Student: The target is a DUF3060 domain-containing protein from Terriglobus, possibly just one domain of it: MKPFAVAVMTVTFSASLLAQRQVAPHDFDQPGEHDTVIAGNQQKQSLTCASGAAVYVEGQENEVQVHGRCRFVRVQGNKNHVWVDQFTTVPVEGNDNVVFVSDPETRYSSRGNNNRFEKAKH

The starting design is an 88-residue minibinder: SIKVKVDYNGAEYKLDIDKDKAKGKSTIKFSDGTESEYKNVKLTREGNNYFADFTAKDKDGEDVEMAMFLKKKGKDYEATPFVKLKDD

Structure prediction before any mutation:
Amino acid sequence: MKPFAVAVMTVTFSASLLAQRQVAPHDFDQPGEHDTVIAGNQQKQSLTCASGAAVYVEGQENEVQVHGRCRFVRVQGNKNHVWVDQFTTVPVEGNDNVVFVSDPETRYSSRGNNNRFEKAKH
Amino acid sequence: SIKVKVDYNGAEYKLDIDKDKAKGKSTIKFSDGTESEYKNVKLTREGNNYFADFTAKDKDGEDVEMAMFLKKKGKDYEATPFVKLKDD
């Protein structure tokens, strides 16, 4: 058995931990190259995240359906309605936003007033 | 070490984390003066930031799993706490 395999074999297993639950946006405030930004008012959008991408919903009275496994879904503004199908992390800032989540393990944070997180109904 | 304090939903949460060992403790203080402490913080590094998973208690004394995103701000960290929906 060759000791040479040591350098090759040390690479692999930390990546599995990172892939599962890394809701690791480097900065919730700064979209990256592959992230989706829905910025506006009264937008009606339906989208699917690319793997590892995040979604930013910014503005007023938007209605956004988010499919696929997002790194996170950030909502900033007022009176936005956002549906999130898969496990993710949902930081919300603003007022009167409503987020509907399908996965019971999805985590949320709320800053501001009257934001609601509800189970999506089928 | 990372030391943060955040008020969330009527309670004060403190984390004291050893970055080098990627573990730490959480202390929760409620408005009625009740405190609890857990030593099960798990730290995941993300660039200059961290995600910390830990146990806390809700107002009814039930254990809940929580997380904090720790964003580096100069020498300090800004914490954003995250929770899950309550059971039906």

Where does it sit?

Tutor: Along the target's strand from Arg107 to Arg111, the neighboring strands, and loops around His26 and Pro104. Every structure and every effect on binding here is computed, not measured.

Student: How would you rate editing the binder with Thr44Lys, Glu46Asp and Pro81Ala?

Tutor: Harmful, by prediction. Thr44 has no lasting contact, Glu46 grazes the target's His26, and Pro81's backbone hydrogen-bonds to the target's Ser109. The variant cannot be placed reliably. Alanine could offer the same backbone bond, so proline's rigidity may matter, but no edit is isolated.

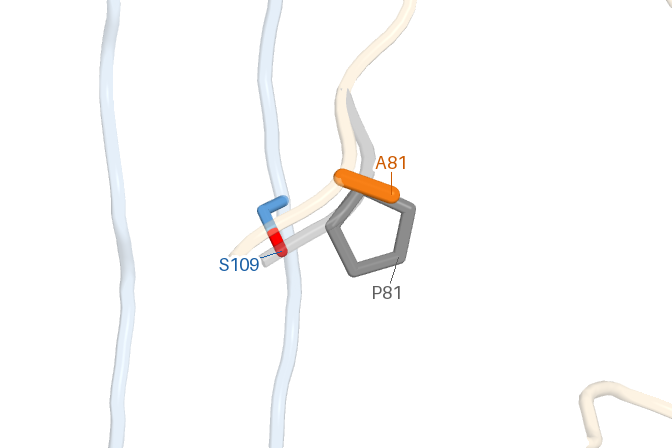
Pro81Ala by the target's Ser109, overlaid on the earlier pose, with the old side chain gray, the new one orange and target residues blue. Only one of the repeated predictions is pictured each time, with dashes for its possible hydrogen bonds; the discussion ignores those that don't recur across predictions.

Student: Do Asn49Met and Asp53Ser increase binding, decrease it or leave it unchanged?

Tutor: Predicted binding decreases, with no convincing pose. Both sit on the binder's sixth strand, where Asn49 brushes the target's Pro25 and His26, and Asp53 forms a salt bridge with its Arg107. Neutral serine cannot replace that charge pairing, which is a plausible cause.

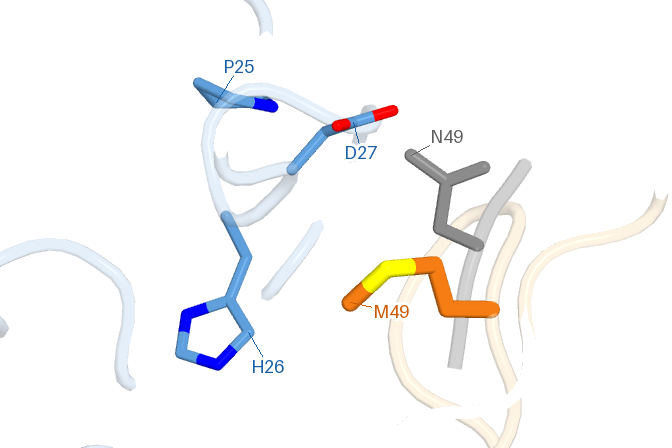
Asn49Met with the target's Pro25, His26 and Asp27.

Student: Would Thr80Leu, Pro81Tyr and Val83Met make it better or worse?

Tutor: Worse, as modelled. These lie on the binder's eighth strand: Thr80 skims the target's Ser109, Pro81 bonds to it, and Val83 pairs backbones with the target's Tyr108 while resting against it. No dependable pose emerges. Larger side chains may disturb this close strand pairing.

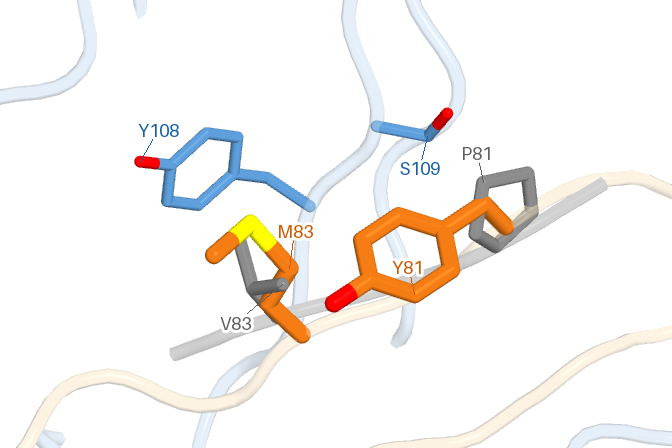
Pro81Tyr and Val83Met by the target's Tyr108 and Ser109, overlaid on the earlier pose.

Student: With Ser26Ala, Phe51Trp and Pro81Val, is it a stronger or weaker binder?

Tutor: Weaker is the prediction, and its placement is uncertain. Ser26 makes no regular contact, and Phe51 only grazes the target's Arg107. Pro81 is again replaced in a losing variant, which is suggestive, though other edits always accompany it.

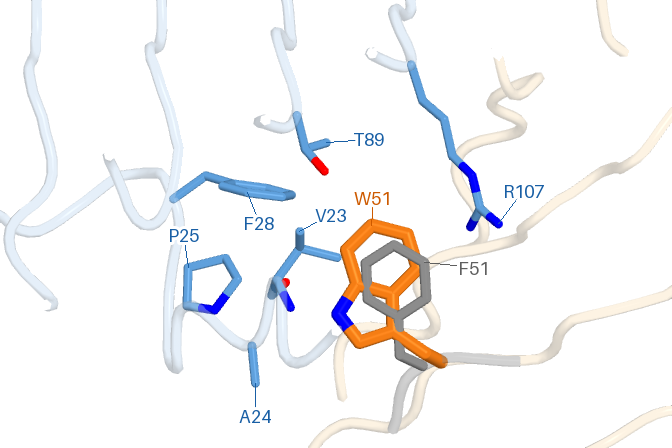
Phe51Trp, overlaid on the earlier pose, with the target's Val23, Ala24, Pro25, Phe28, Thr89 and Arg107.

Student: After Asn9Glu, Phe51Trp and Asp88Asn, how well does it bind?

Tutor: Better than before, the predictions say, so this becomes the current lead. Trp51's larger ring reaches the target's His26 and Phe28. Asp88 only brushed the target's Lys119, whereas Asn88 lies against its Pro104 and hydrogen-bonds to that backbone. Glu9 now skims the target's Ser110, whose backbone gains a bond from the binder's Tyr8. The credit is shared, but Trp51 is evidently compatible with a predicted gain.

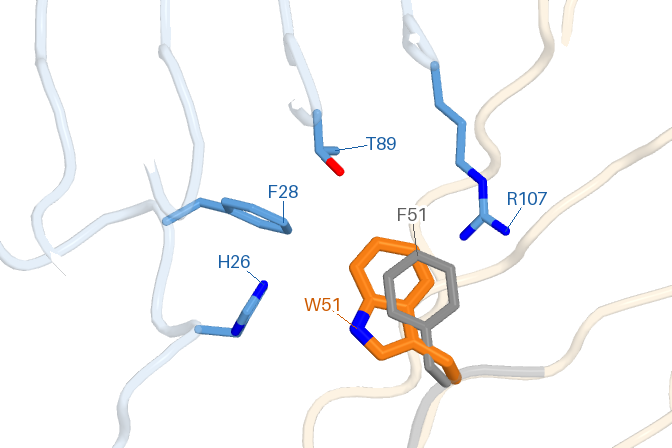
Phe51Trp with the target's His26, Phe28, Thr89 and Arg107, the old binder overlaid on the new pose.

Student: How do Ser26Ala and Val83Gln rate against that?

Tutor: Beneficial, by prediction, and both carry forward. Position 26 stays out of contact. Gln83 keeps valine's backbone pairing and packing with the target's Tyr108 and adds a hydrogen bond to it, something valine's hydrocarbon side chain cannot do. That is the likelier reason. The binder's Asp7 also gains a backbone bond to the target's Arg111.

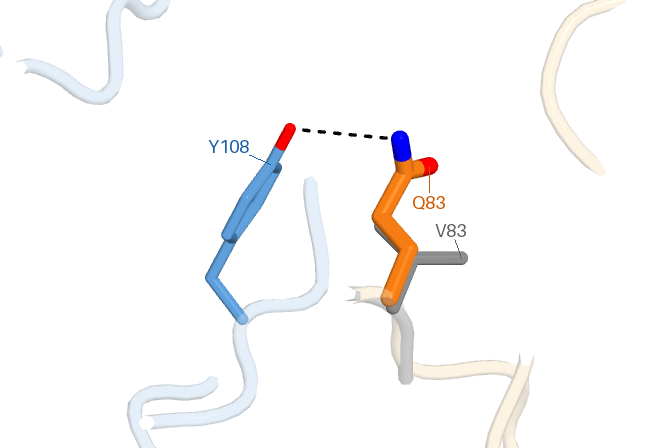
Val83Gln with the target's Tyr108.

Student: What do Lys71Arg, Phe82Met and Asn88Trp do to binding?

Tutor: They decrease it in the model, and the pose shifts. Lys71 bridges the target's Asp27 and Asp29, but arginine keeps only Asp29. Phe82 covers the target's Phe28, Thr89, Pro91 and Arg107 through Ser109; slimmer methionine loses Phe28 and Pro91. Trp88 spreads over the target's Val101 through Pro104 and Lys119, where Asn88 no longer holds steady contact. That apparently fails to compensate, especially as the binder's Asp7, Tyr8 and Glu46 lose hydrogen bonds.

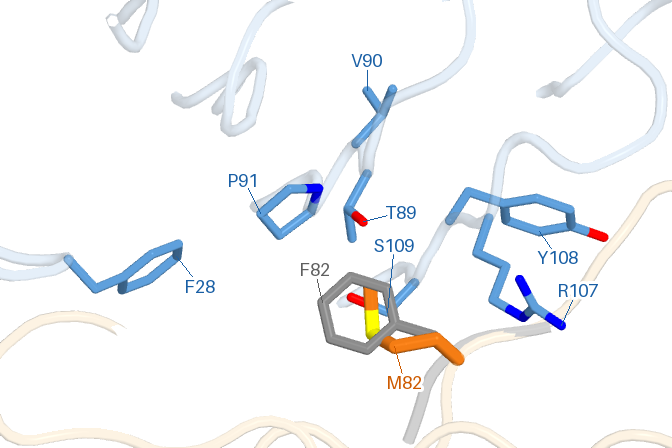
Phe82Met with the target's Phe28, Thr89 through Pro91 and Arg107 through Ser109.

Student: Better or worse with Lys71Ile, Phe82Ile and Leu85Ile?

Tutor: Far worse by prediction, with no trustworthy pose. Isoleucine lacks Lys71's charge and Phe82's flat ring. Leu85, in the loop after the binder's eighth strand, nestles among the target's Val101, Tyr108 and Phe117 through Lys119, where isoleucine's earlier branch may fit poorly. Any of these could be responsible.

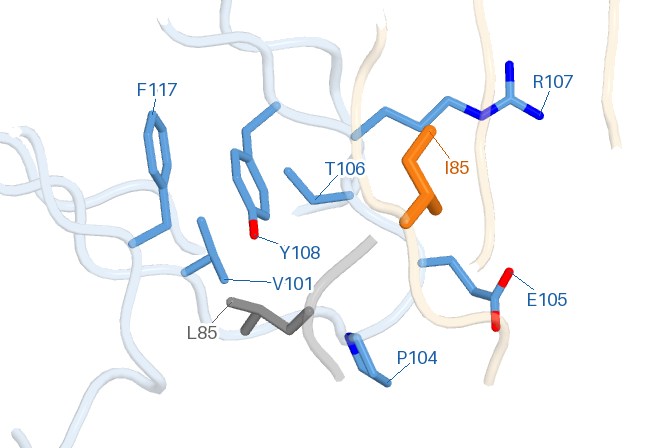
Leu85Ile, overlaid on the earlier pose, with the target's Val101, Pro104 through Tyr108 and Phe117.

Student: Stronger or weaker with Tyr13Phe and Leu85Ala?

Tutor: Much weaker, as computed. Position 13 has no lasting target contact either way. Ala85 gives up leucine's packing and merely brushes the target's Pro104, Thr106 and Phe117. A methyl group is probably too small to fill this largely hydrophobic pocket.

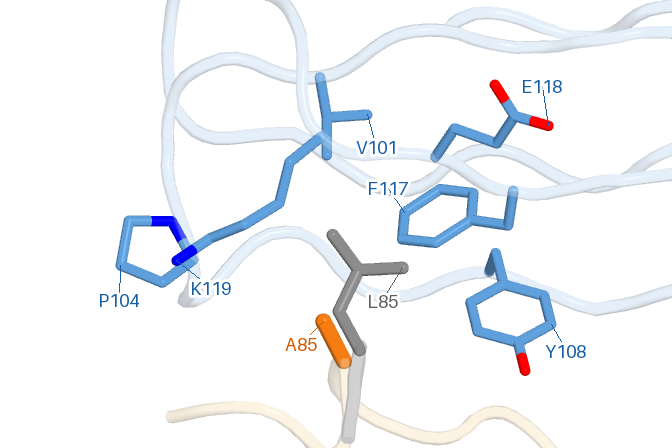
Leu85Ala with the target's Val101, Pro104, Tyr108 and Phe117 through Lys119.

Student: How well does it bind after Phe69Arg and Leu85Ala?

Tutor: Far less well than the current lead, in the prediction. Ala85 again makes only glancing contacts. Phe69, on the binder's seventh strand, lies against the target's His26 and Phe28; arginine retains only Phe28, and the binder's Glu46 and Trp51 lose His26 too. The binder's Glu65 also nears the target's like-charged Glu105. With Ala85 present, arginine's own cost is unclear.

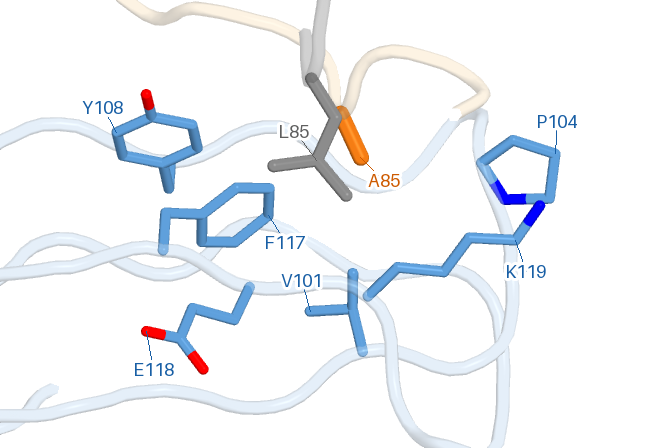
Leu85Ala beside the target's Val101, Pro104, Tyr108 and Phe117 through Lys119.

Student: How would you rate Glu9Gly, Glu46Lys and Phe82Val?

Tutor: Very harmful, by prediction, and the binder adopts a different pose. Gly9 loses the light touch on the target's Ser110. Glu46's hydrogen bond to the target's His26 gives way to a lysine near its Arg107, positive against positive. Val82 leaves phenylalanine's broad patch and meets the target's Phe87 instead. Lost packing and repulsion may both contribute.

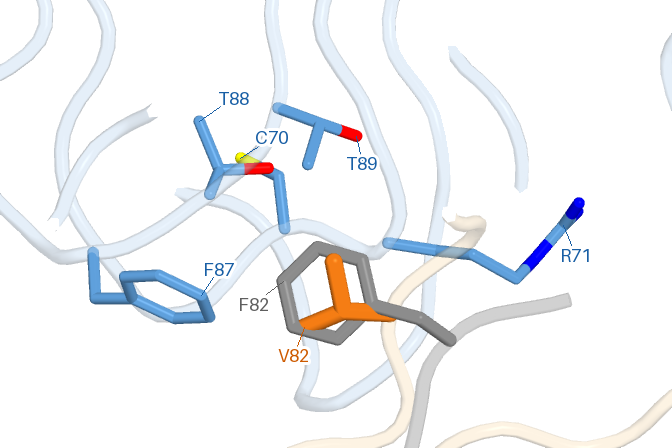
Phe82Val with the target's Cys70, Arg71 and Phe87 through Thr89, the old binder overlaid on the new pose.

Student: Does binding rise or fall with Phe69Met, Leu85Pro and Asn88Gly?

Tutor: Predicted binding falls sharply, and no pose is reliable. Methionine removes the ring facing the target's His26 and Phe28. Proline shortens the side chain serving the pocket by the target's Tyr108 and constrains the binder's loop, while glycine loosens a position without steady contact. Their separate effects are unknown.

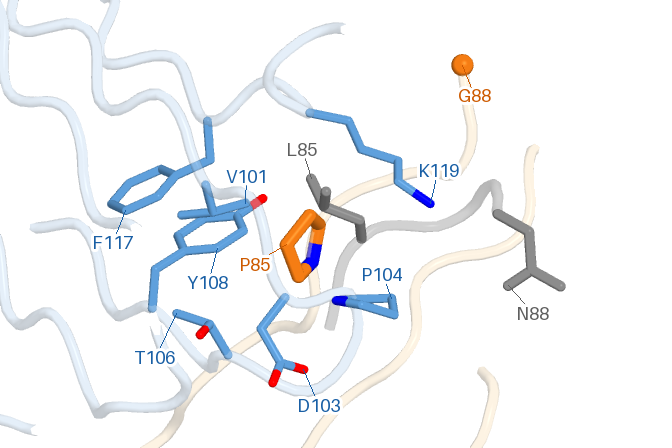
Leu85Pro and Asn88Gly with the target's Val101, Asp103, Pro104, Thr106, Tyr108, Phe117 and Lys119.

Student: Would Ala67Thr and Asp87Glu make it better or worse?

Tutor: Worse, as modelled. Ala67 sits snugly against the target's Arg107, whereas threonine only grazes it. The binder's Trp51 trades Arg107 for the target's Thr89, Leu85 loses the target's Val101, and Glu65 approaches the target's Glu105. Position 87 makes no lasting contact either way, so I suspect threonine's branch upsets the fit.

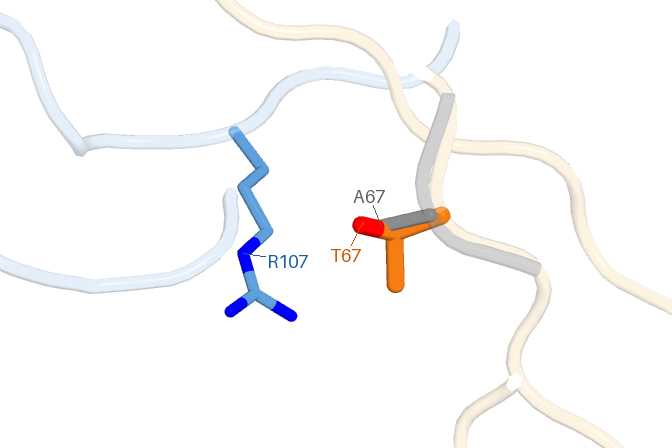
Ala67Thr with the target's Arg107.

Student: Stronger or weaker with Tyr13Phe, Phe69Trp and Leu85Phe?

Tutor: Stronger by prediction, so all three enter the current lead. Phe13 stays out of contact, and Trp69 keeps the target's His26 and Phe28. Phe85 retains leucine's partners, adds the target's Pro104 and pairs backbones with its Thr106. The pose shifts, and the binder's Asp87 gains a salt bridge to the target's Lys119. A larger ring plausibly fills the pocket better, though that edit is not isolated.

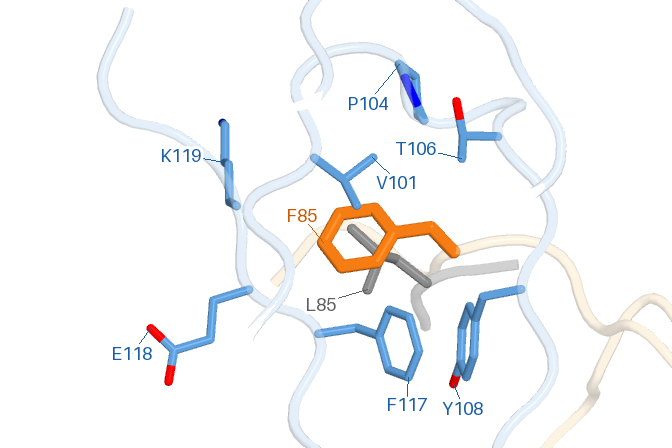
Leu85Phe with the target's Val101, Pro104, Thr106, Tyr108 and Phe117 through Lys119.

Student: How well does it bind after Asp7Trp, Phe82Ile and Phe85Leu?

Tutor: Far less well, the model suggests, with no credible placement. Asp7 bonds to the target's Arg111 through its backbone, so tryptophan's effect is hard to read. Both broadly contacting phenylalanines disappear. Since leucine serves at 85 in earlier leads, while every replacement of Phe82 accompanies a loss, Ile82 is the stronger suspect.

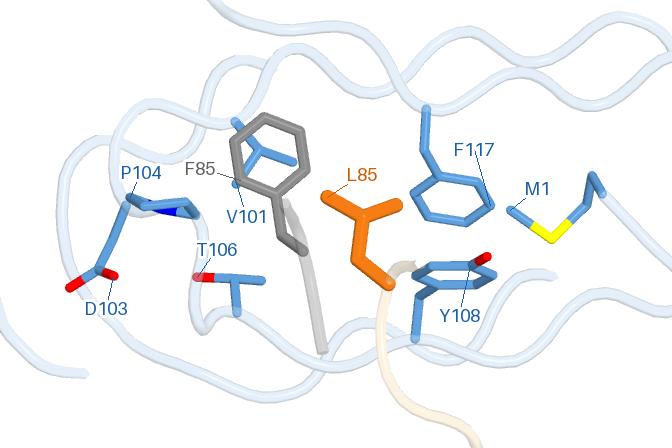
Phe85Leu with the target's Met1, Val101, Asp103, Pro104, Thr106, Tyr108 and Phe117.

Student: How do Asp7Glu, Glu46Asp and Pro81Leu rate?

Tutor: Very harmful, by prediction. The pose shifts, Glu7 loses the backbone bond to the target's Arg111, and Asp46 loses a faint touch on its His26. Leu81 only skims the target's Tyr108 and Ser109, without proline's hydrogen bond, and the binder's Glu65 nears the target's Glu105. Proline may be what holds this strand in position.

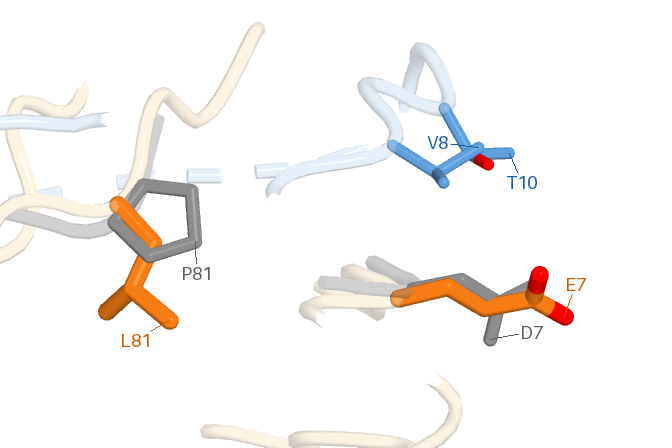
Pro81Leu and Asp7Glu with the target's Val8 and Thr10, the old binder overlaid on the new pose.

Student: Which design comes out best overall?

Tutor: The one carrying Asn9Glu, Tyr13Phe, Ser26Ala, Phe51Trp, Phe69Trp, Val83Gln, Leu85Phe and Asp88Asn. It is predicted to bind far better than the start, with a confidently modelled interface: SIKVKVDYEGAEFKLDIDKDKAKGKATIKFSDGTESEYKNVKLTREGNNYWADFTAKDKDGEDVEMAMWLKKKGKDYEATPFQKFKDN

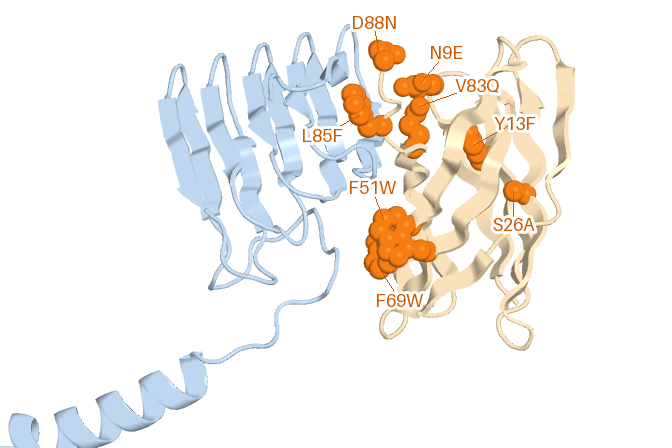
The whole final complex, target pale blue and binder pale orange, with side chains that differ from the start as orange spheres.

Student: So what does this target want from a binder?

Tutor: The predictions favor a strand laid along the target's Tyr108 and Ser109. On the binder, that means rigid Pro81, aromatic Phe82 covering the target's Phe28 and Pro91, and hydrogen-bonding Gln83. Position 85 needs a large hydrophobic side chain, phenylalanine in the best design, for the pocket around the target's Val101, Tyr108 and Phe117.

They also favor an aromatic at 69 facing the target's His26 and Phe28, and Trp51 with small Ala67 against its Arg107. Complementary charges surround these: the binder's Asp53, Lys71, Lys84 and Asp87 meet the target's Arg107, Asp27, Glu105 and Lys119, respectively. The binder's Asp7 and Tyr8 add hydrogen bonds at the target's Arg111 and Ser110.

They argue against replacing Pro81 or Phe82, shrinking 85, enlarging 67, removing salt bridges, or bringing like charges near the target's Arg107 or Glu105. Because the edits come in groups, each preference remains an inference.